# Fitting a minibinder to YbeY

The binder covers a surface of helices, strands and loops, rich in aromatic side chains, on the endoribonuclease YbeY from a bacterium of the candidate phyla.

The target: MPSAIMTIEFINHQEWGIDLKPFDPLIERLKEHVPFEQDGILNVIFVNDTYIQALNKAYRKIDAPTDVLSFNYQTDGHFSNLIGEIYISVDTAQKQAEAFHHSFSDELNKLFVHGFLHIHGHDHEYDEDYKMMHAIECEVLGGEI

The 63-residue starting binder, our first lead: MREELRELVEKRLPGIKPEKLEKVVDIIEREATEEEYELIKENSPGLIKKAQKVGFKPKIYYN

The two are predicted to dock like this:
Amino acid sequence: MPSAIMTIEFINHQEWGIDLKPFDPLIERLKEHVPFEQDGILNVIFVNDTYIQALNKAYRKIDAPTDVLSFNYQTDGHFSNLIGEIYISVDTAQKQAEAFHHSFSDELNKLFVHGFLHIHGHDHEYDEDYKMMHAIECEVLGGEI
Amino acid sequence: MREELRELVEKRLPGIKPEKLEKVVDIIEREATEEEYELIKENSPGLIKKAQKVGFKPKIYYN
């Protein structure tokens, strides 16, 4: 059987430039911990607070910005090659990086890994999955937090 | 226009079969409000929500 191939597409839908180089080793490490069973495309979209607030209102009924929203489109029947989307607010990420005293790049890495794991490996029974998810987050990000 | 909407759906749902594409386009043309249509133009979650009406059963997760 051929191996599943996942393509991650980064889309910048806001005004600030995003350095994508830090994601390459992160994706490699994630692929080592999370088996891929389906070919497909995962979109990672960088947005501003206004954009993500509209999504948060539409889908969570919370009229406020948030840092990350992930959508898992994997289904029993294949409808398209799109397997999921991760929306990250660069505005909220910047505020959180300042608040937590780490770099903007570190915060983007954290949010990306969190959204990725929600999509790929944690659709099982929740308390055990939470511990496993946290352990993978720590290992991939190179430590706690 | 329907042709523009078809192109949008194909872009957002790569690999979609033609018959399912037409059903998704039909639902959007028939049922989307102006507000919903603007969200669909900007992102895939609104599109996927309409596609559920034609038999998609995705698992949608939010943080």

All structures and outcomes here are computed, not measured, with each effect resting on a model's assessment of the predicted interface. Every mutation is made in the binder.

## Round 1

Ile48, Phe56 and Ile60 rest against target Tyr73, Phe79 and Phe71, respectively. Should we expect mutating Ile48 to Ala, Phe56 to Met and Ile60 to Pro to change predicted binding?

Yes, for the worse, and no reliable binding arrangement emerges. Trimming these hydrophobic contacts together may cost too much.

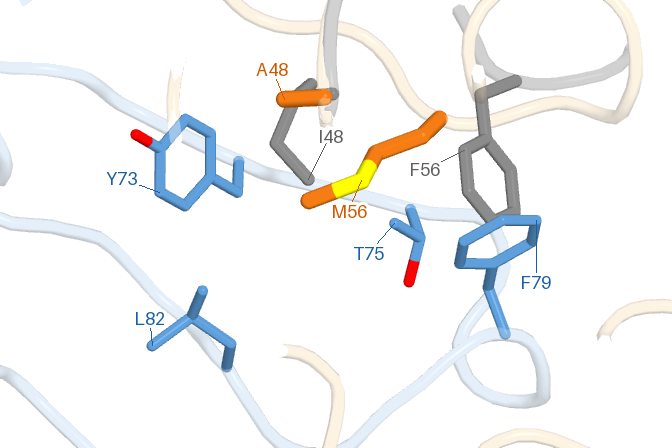
Phe56 to Met and Ile48 to Ala near target Tyr73 and Phe79, with old side chains gray, new ones orange and target residues blue. Only one of the repeated predictions is pictured each time, with dashes for its possible hydrogen bonds; the text counts only contacts that most of the models share.

## Round 2

Leu13 leans on target Ser80, while Leu39 grazes target Ala58. Is changing Leu13 to Ala and Leu39 to Met bad news?

It is: predicted binding weakens, and the binder's placement becomes uncertain. Such modest contacts do not readily explain the loss.

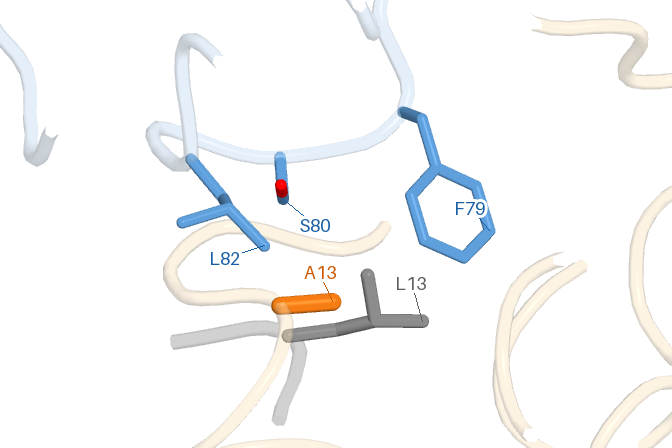
Leu13 to Ala near target Phe79, Ser80 and Leu82.

## Round 3

Binder Leu13, Pro14 and Gly15 follow the target's Phe79–Asn81 loop, with Pro14 touching target Ile41 and backbone-bonded to Asn81. Binder Tyr62 meets target Tyr59, Arg60, Leu69 and Phe71. Does mutating Leu13 to Met, Pro14 to Asp, Gly15 to Ala and Tyr62 to Lys help or hurt?

It hurts predicted binding badly, leaving no dependable model of the complex. Charged groups may be unwelcome where rings once sat.

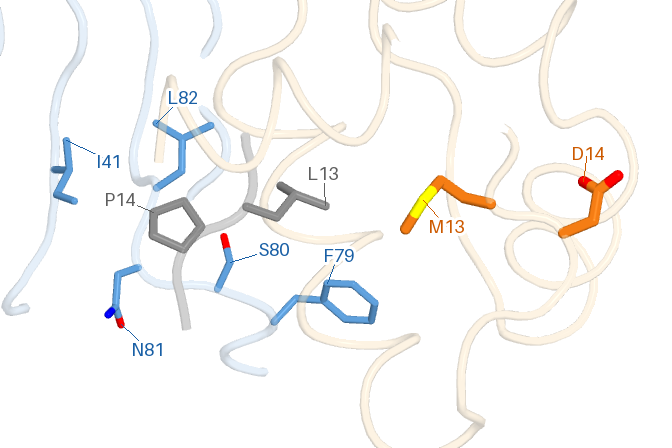
Pro14 to Asp and Leu13 to Met, laid onto the earlier pose, near target Ile41 and Asn81.

## Round 4

Gly46 makes a backbone hydrogen bond to target Tyr59, and Phe56 touches target Phe79. Asn63 hydrogen-bonds to target Arg60 and His118 and touches Val68. Will Gly46 to Leu, Phe56 to Met and Asn63 to Arg leave binding intact, or change it?

They change the prediction for the better, and all are carried forward. Leu46 reaches target Leu55, and Met56 keeps the old contact. Arg63 forms a salt bridge with target Asp67 and lies along Val68, Leu111 and His114. Charge pairing and added nonpolar contact plausibly both contribute.

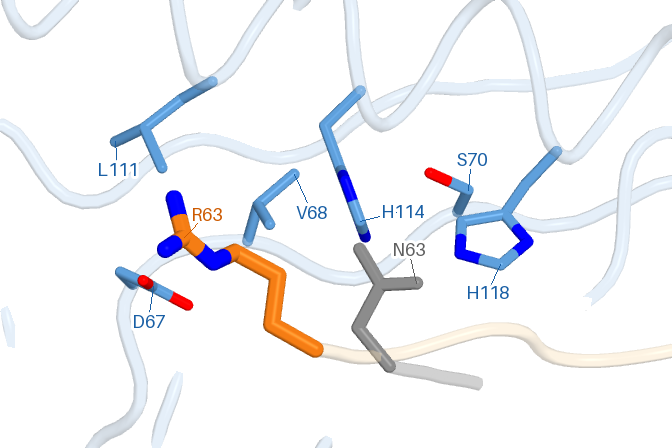
Asn63 to Arg near target Asp67, Val68, Leu111 and His114.

## Round 5

In the current lead, Ile16 touches target Phe79, Pro58 touches target Tyr59 and Tyr73, and Tyr62 touches target Arg60. Glu31 has no lasting partner. Are Ile16 to Met, Glu31 to Asp, Pro58 to Ile and Tyr62 to Trp bad news?

No, predicted binding improves, and this becomes the current lead. Met16 adds target Ser80, Ile58 sits against target Phe71 and Tyr73, and Trp62 stays on target Arg60, while Asp31 remains uninvolved. Binder Arg12 also gains a salt bridge to target Glu85. Larger nonpolar surfaces may help, but no mutation is tested alone.

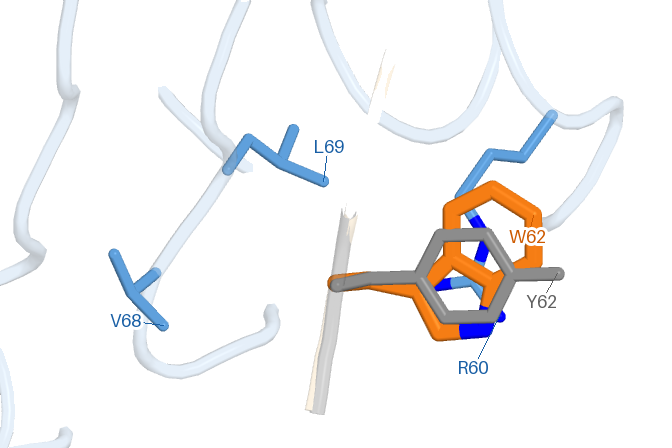
Tyr62 to Trp near target Arg60, Val68 and Leu69.

## Round 6

Met16 contacts target Phe79 and Ser80, Asn43 skims target Tyr51 and Tyr87, and Ile60 meets target Tyr59, Leu69 and Phe71. Do Met16 to Ile, Asn43 to Phe and Ile60 to Pro hurt or help?

They help, by prediction, and all are kept. Phe43 settles against target Tyr51, Ala54 and Leu55, a patch that plausibly suits a hydrophobic ring. Ile16 retains target Phe79, and Pro60 retains target Tyr59 and Phe71, although binder Arg12 loses its salt bridge. Pro60, part of the losing set in round 1, is tolerated in this company.

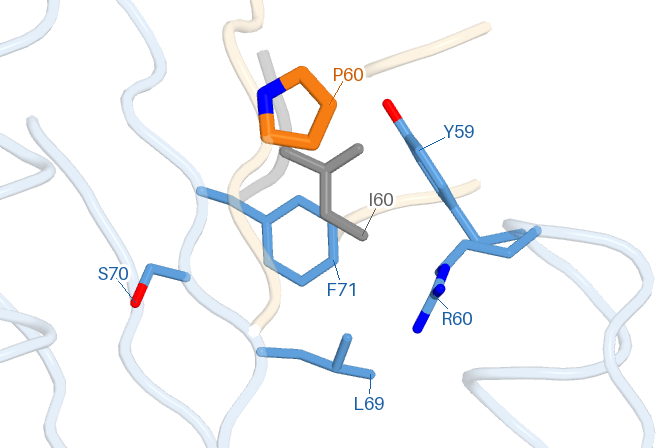
Ile60 to Pro near target Tyr59, Leu69 and Phe71.

## Round 7

Ile16 touches target Phe79, which Gly55 only brushes. Tyr61 hydrogen-bonds to target His114 and His118 and pairs backbones with Ser70. Should we expect Ile16 to Leu, Gly55 to Leu and Tyr61 to Phe to leave binding intact?

No, it is predicted to weaken. Phe61 keeps the backbone pairing but has no hydroxyl for the histidines. Both leucines touch target Phe79, yet binder Lys20, Val24 and Val54 lose it. Either loss could matter.

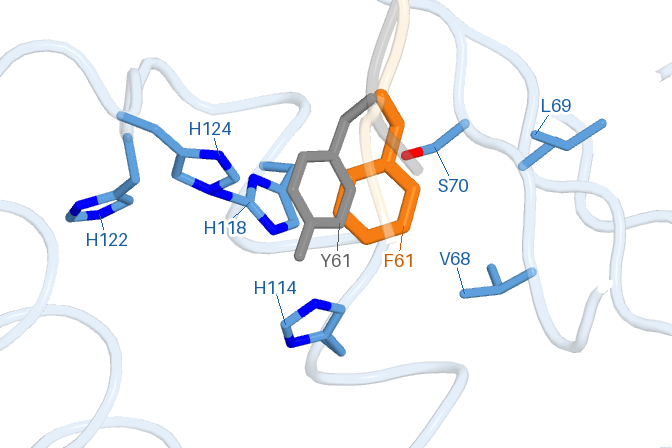
Tyr61 to Phe near target Ser70, His114 and His118.

## Round 8

Pro45 nestles among target Leu55, Tyr59, Phe71 and Tyr87, and Ile48 touches target Tyr73. Is changing Pro45 to Leu and Ile48 to Ala bad news?

Yes, the prediction worsens. Ala48 still reaches target Tyr73, and Leu45 even adds target Tyr73 and Glu85, but binder Leu39 and Glu42 lose their contacts. Leucine may fit less neatly than compact proline, displacing its neighbors.

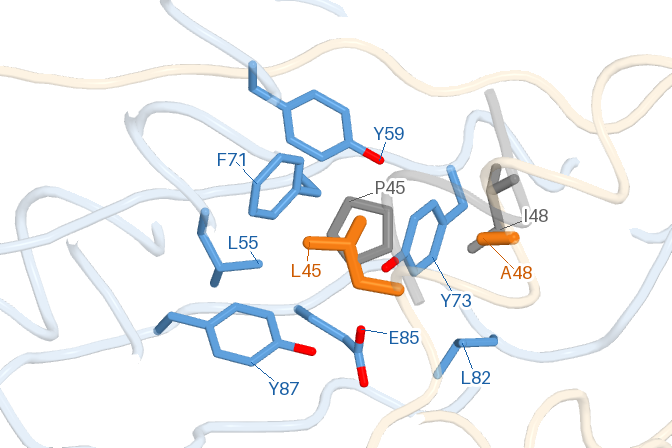
Pro45 to Leu and Ile48 to Ala near target Tyr59, Phe71, Tyr73 and Tyr87.

## Round 9

Phe43 covers target Tyr51, Ala54 and Leu55, while Ile58 contacts target Tyr59, Phe71 and Tyr73. Do Phe43 to Leu and Ile58 to Pro help or hurt?

They hurt predicted binding greatly, and the model cannot place the binder with confidence. Earlier leads carried Pro58, so the loss may reflect the combination, or a design that now relies on these larger side chains.

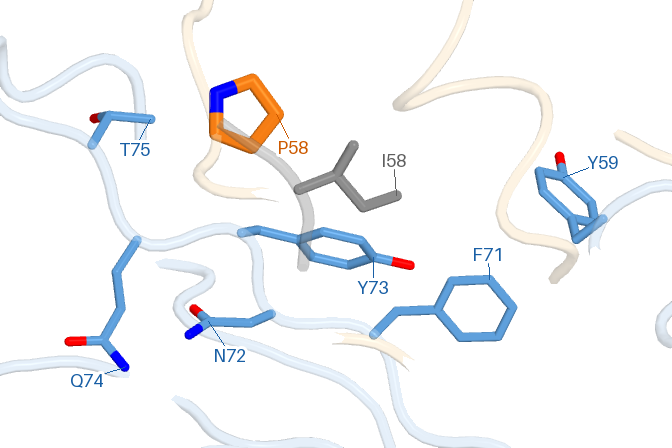
Ile58 to Pro near target Tyr59, Phe71 and Tyr73.

## Round 10

Gly15 grazes the target's Phe79 loop, and Lys20 touches Phe79 itself. Glu42's backbone bonds to target Tyr51, and Ser44 skims target Tyr73, Glu85 and Tyr87. Will Gly15 to Phe, Lys20 to His, Glu42 to Ile and Ser44 to Gln change binding?

Yes, the prediction is far worse. Phe15 reaches target His78 and Phe79, and Gln44 reaches target Tyr73, Leu82 and Glu85. However, the binder shifts, His20 disengages, and binder Ile42 and Pro14 lose their backbone bonds. Extra bulk may pry the surfaces out of alignment.

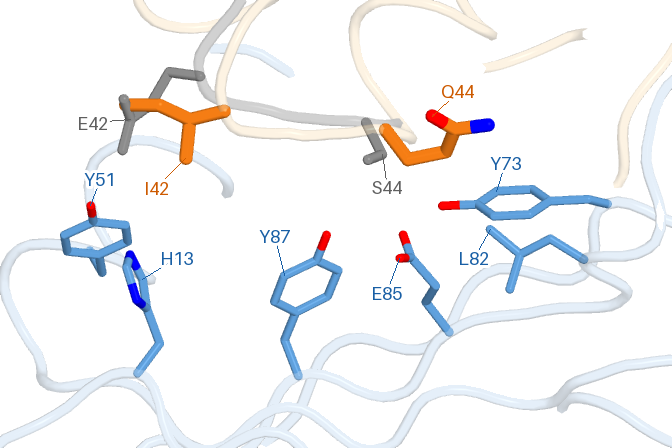
Ser44 to Gln and Glu42 to Ile near target Tyr51, Tyr73 and Glu85.

## Round 11

Arg12 brushes target Leu82, Leu46 rests on target Ala58 and Tyr59, and Arg63 pairs with target Asp67. Are Arg12 to Leu, Leu46 to Phe and Arg63 to Lys bad news?

Very bad news for predicted binding. Leu12 stays marginal, Phe46 loses target Tyr59, and Lys63 gives up the salt bridge and close packing. Positive charge alone may not replace arginine's reach and broad, flat tip.

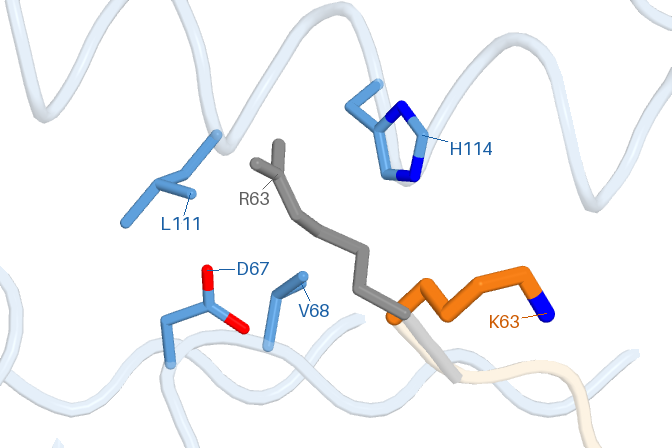
Arg63 to Lys near target Asp67, Val68 and His114.

## Round 12

Glu42's backbone bonds to target Tyr51, and Ile48 touches target Tyr73. Do Glu42 to Leu and Ile48 to Ala hurt or help?

They help the prediction, and both enter the current lead. Each keeps its contact, while binder Lys17 gains target His78 and a backbone bond to Phe79. The local contacts do not explain the gain. Since Ala48 is tolerated here, Leu45 becomes the likelier culprit in round 8.

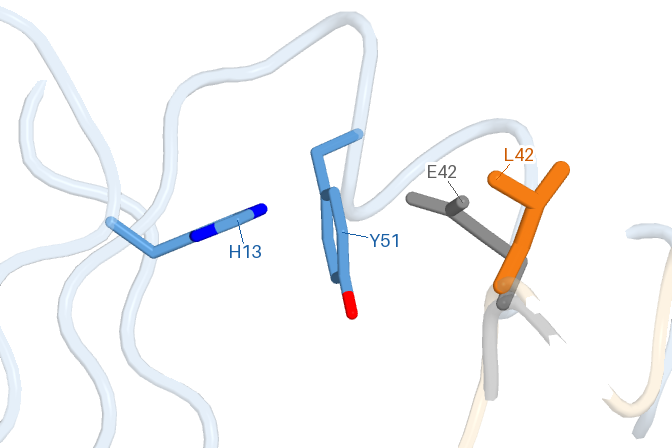
Glu42 to Leu near target His13 and Tyr51.

## Round 13

Binder Glu7, Leu8 and Gln52 have no persistent target partners. Should we expect Glu7 to Lys, Leu8 to Ile and Gln52 to Glu to change binding?

No, predicted binding stays about the same, and the current lead stands. The replacements also stay clear of the target, which probably explains it.

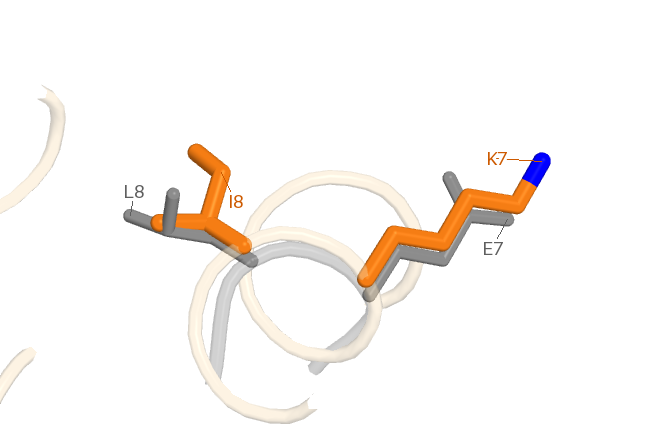
Glu7 to Lys and Leu8 to Ile, with no target residue close enough to draw.

## Round 14

Pro14 touches target Ile41 and Leu82 and bonds to Asn81. Leu46 rests on target Ala58 and Tyr59, and Met56 on target Tyr73 and Phe79. Are Pro14 to Gln, Leu46 to Tyr and Met56 to Arg bad news?

Yes, predicted binding falls sharply, with no trustworthy placement. Polar groups probably suit these largely nonpolar contacts poorly.

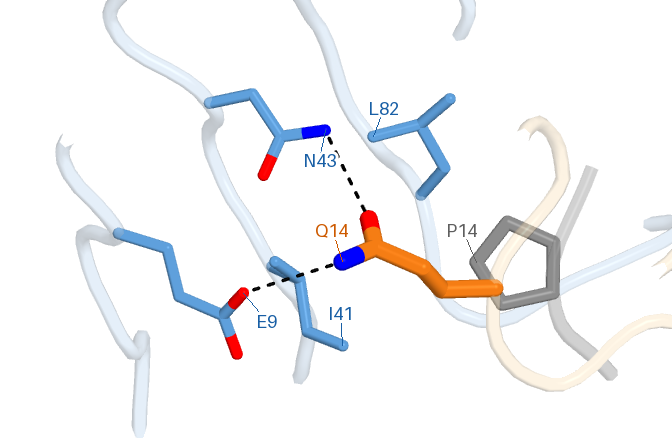
Pro14 to Gln near target Ile41 and Leu82.

## Round 15

Leu39 and Phe43 cover the target helix around Tyr51 and Ala58, Gly55 skims target Phe79, and Tyr61 meets target Ser70 and His118. Do Leu39 to Val, Phe43 to Arg, Gly55 to Ala and Tyr61 to Gln help or hurt?

They hurt the prediction severely, and the binder's position is unresolved. Removing both aromatic rings is a plausible cause.

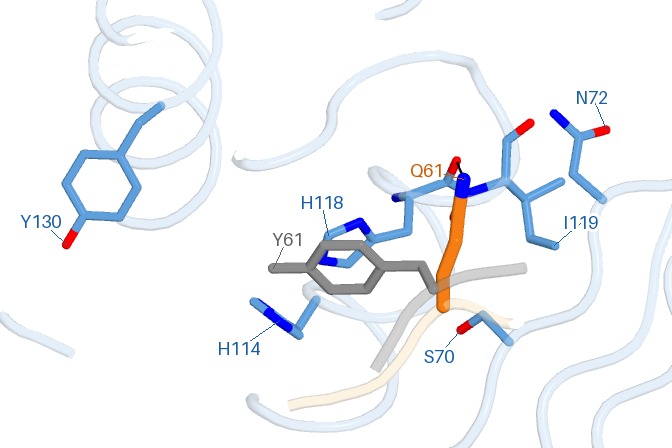
Tyr61 to Gln near target Ser70, His114 and His118.

## Round 16

Leu46 contacts target Ala58 and Tyr59, Met56 target Tyr73 and Phe79, and Tyr61 target Ser70 and His118. Will Leu46 to Tyr, Met56 to Tyr and Tyr61 to Asp leave binding intact?

No, it is predicted to be far weaker, without a convincing complex. Every variant with an aromatic ring at binder position 46 has lost, suggesting crowding, though other mutations always came along.

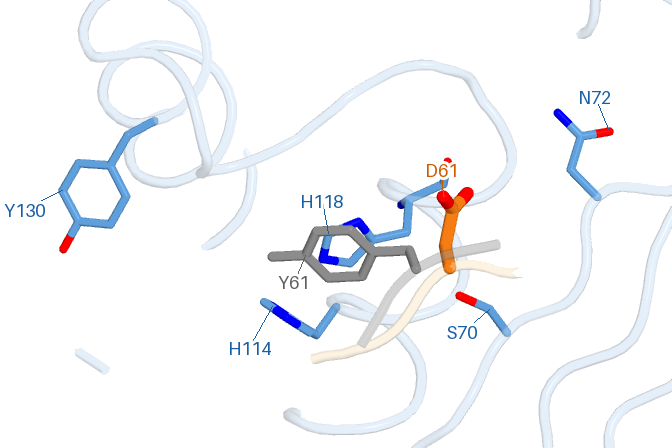
Tyr61 to Asp near target Ser70, His114 and His118.

## Round 17

Ile16 and Lys17 hold the target loop at His78 and Phe79, while Trp62 lies against target Arg60 and Leu69. Are Ile16 to His, Lys17 to Thr and Trp62 to Gln bad news?

Yes, the predicted loss is large. His16 keeps target Phe79, but Thr17 loses the backbone bond and target His78. Gln62 gains a hydrogen bond to target Arg60 but loses Leu69, perhaps a poor trade for a broad ring.

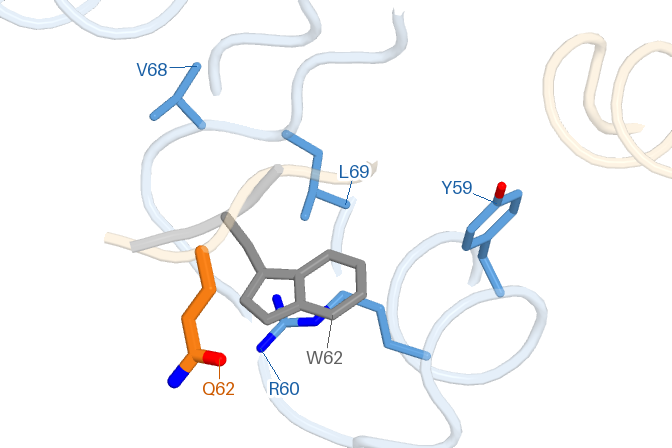
Trp62 to Gln near target Arg60 and Leu69.

## Round 18

Binder Glu7 and Gln52 make no regular contact with the target. Do Glu7 to Lys and Gln52 to Glu hurt or help?

Neither: the prediction is essentially unchanged, and they are not kept. As in round 13, the new charges find no target partner.

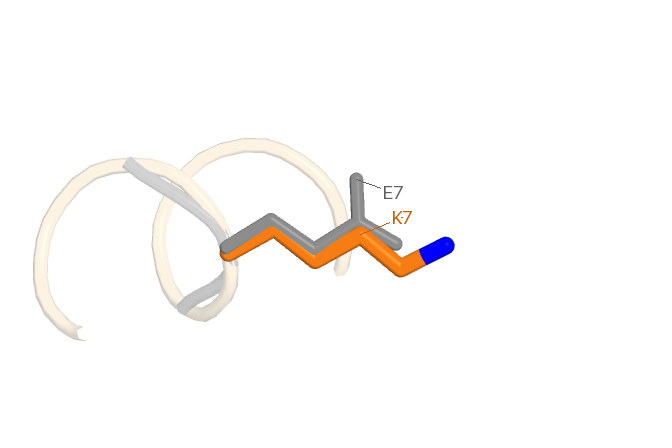
Glu7 to Lys, with no target residue near enough to draw.

## Round 19

Phe43 covers target Tyr51, Ala54 and Leu55. Lys49, Gly55 and Ile58 lie by target Tyr59, Phe79 and Tyr73, respectively. Should we expect Phe43 to Asp, Lys49 to Arg, Gly55 to Pro and Ile58 to Pro to change binding?

Yes, the prediction is much worse, with no credible arrangement. Aspartate may clash chemically with the hydrophobic patch, and the prolines may strain their loop.

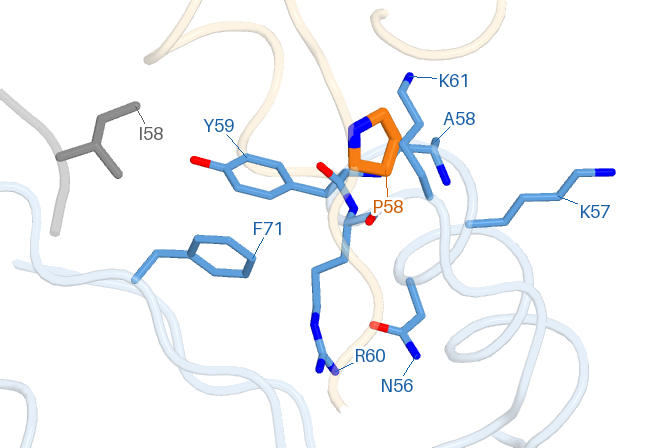
Ile58 to Pro, laid onto the earlier pose, near target Tyr59 and Phe71.

## What this target wants

The best design comes from round 12 and accumulates the changes of rounds 4, 5, 6 and 12. Its interface is confidently modelled, and its predicted binding is far better than the start's.

Its sequence: MREELRELVEKRLPGIKPEKLEKVVDIIERDATEEEYELIKLFSPLLAKKAQKVGMKIKPYWR

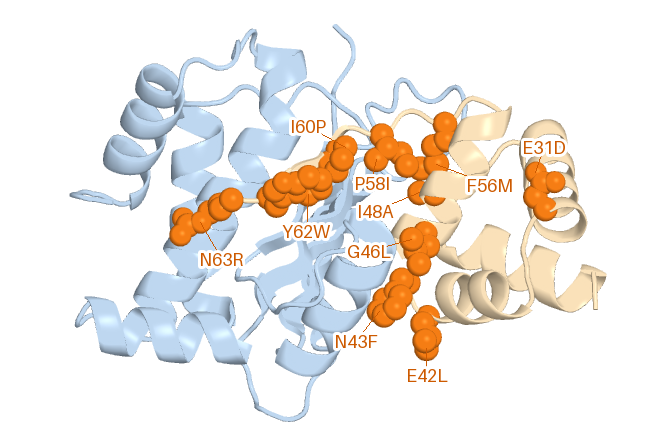
The final complex, with the target pale blue, the binder pale orange and side chains that differ from the start as orange spheres.

Mutations came in groups, so individual preferences remain inferences. Against the target's Tyr51–Tyr59 helix, the predictions favor an aromatic Phe43, a compact Pro45 and an aliphatic Leu46 on the binder. Around target Phe71, Tyr73 and Phe79, they favor nonpolar binder residues such as Ile16, Met56, Ile58 and Pro60, with Ala48 sufficing. Binder Pro14 and Lys17 secure the target's loop through backbone bonds.

At the binder's tail, they favor Tyr61 beside target His118 with its backbone paired to Ser70, a broad Trp62 against target Arg60 and Leu69, and Arg63 bridging to target Asp67.

The predictions discourage polar or charged replacements at binder positions 14, 43, 56, 61 and 62, aromatic rings at 46, replacing glycine at 15 or 55, and lysine at 63. Changing the charge at 7 and 52, away from the interface, makes little predicted difference.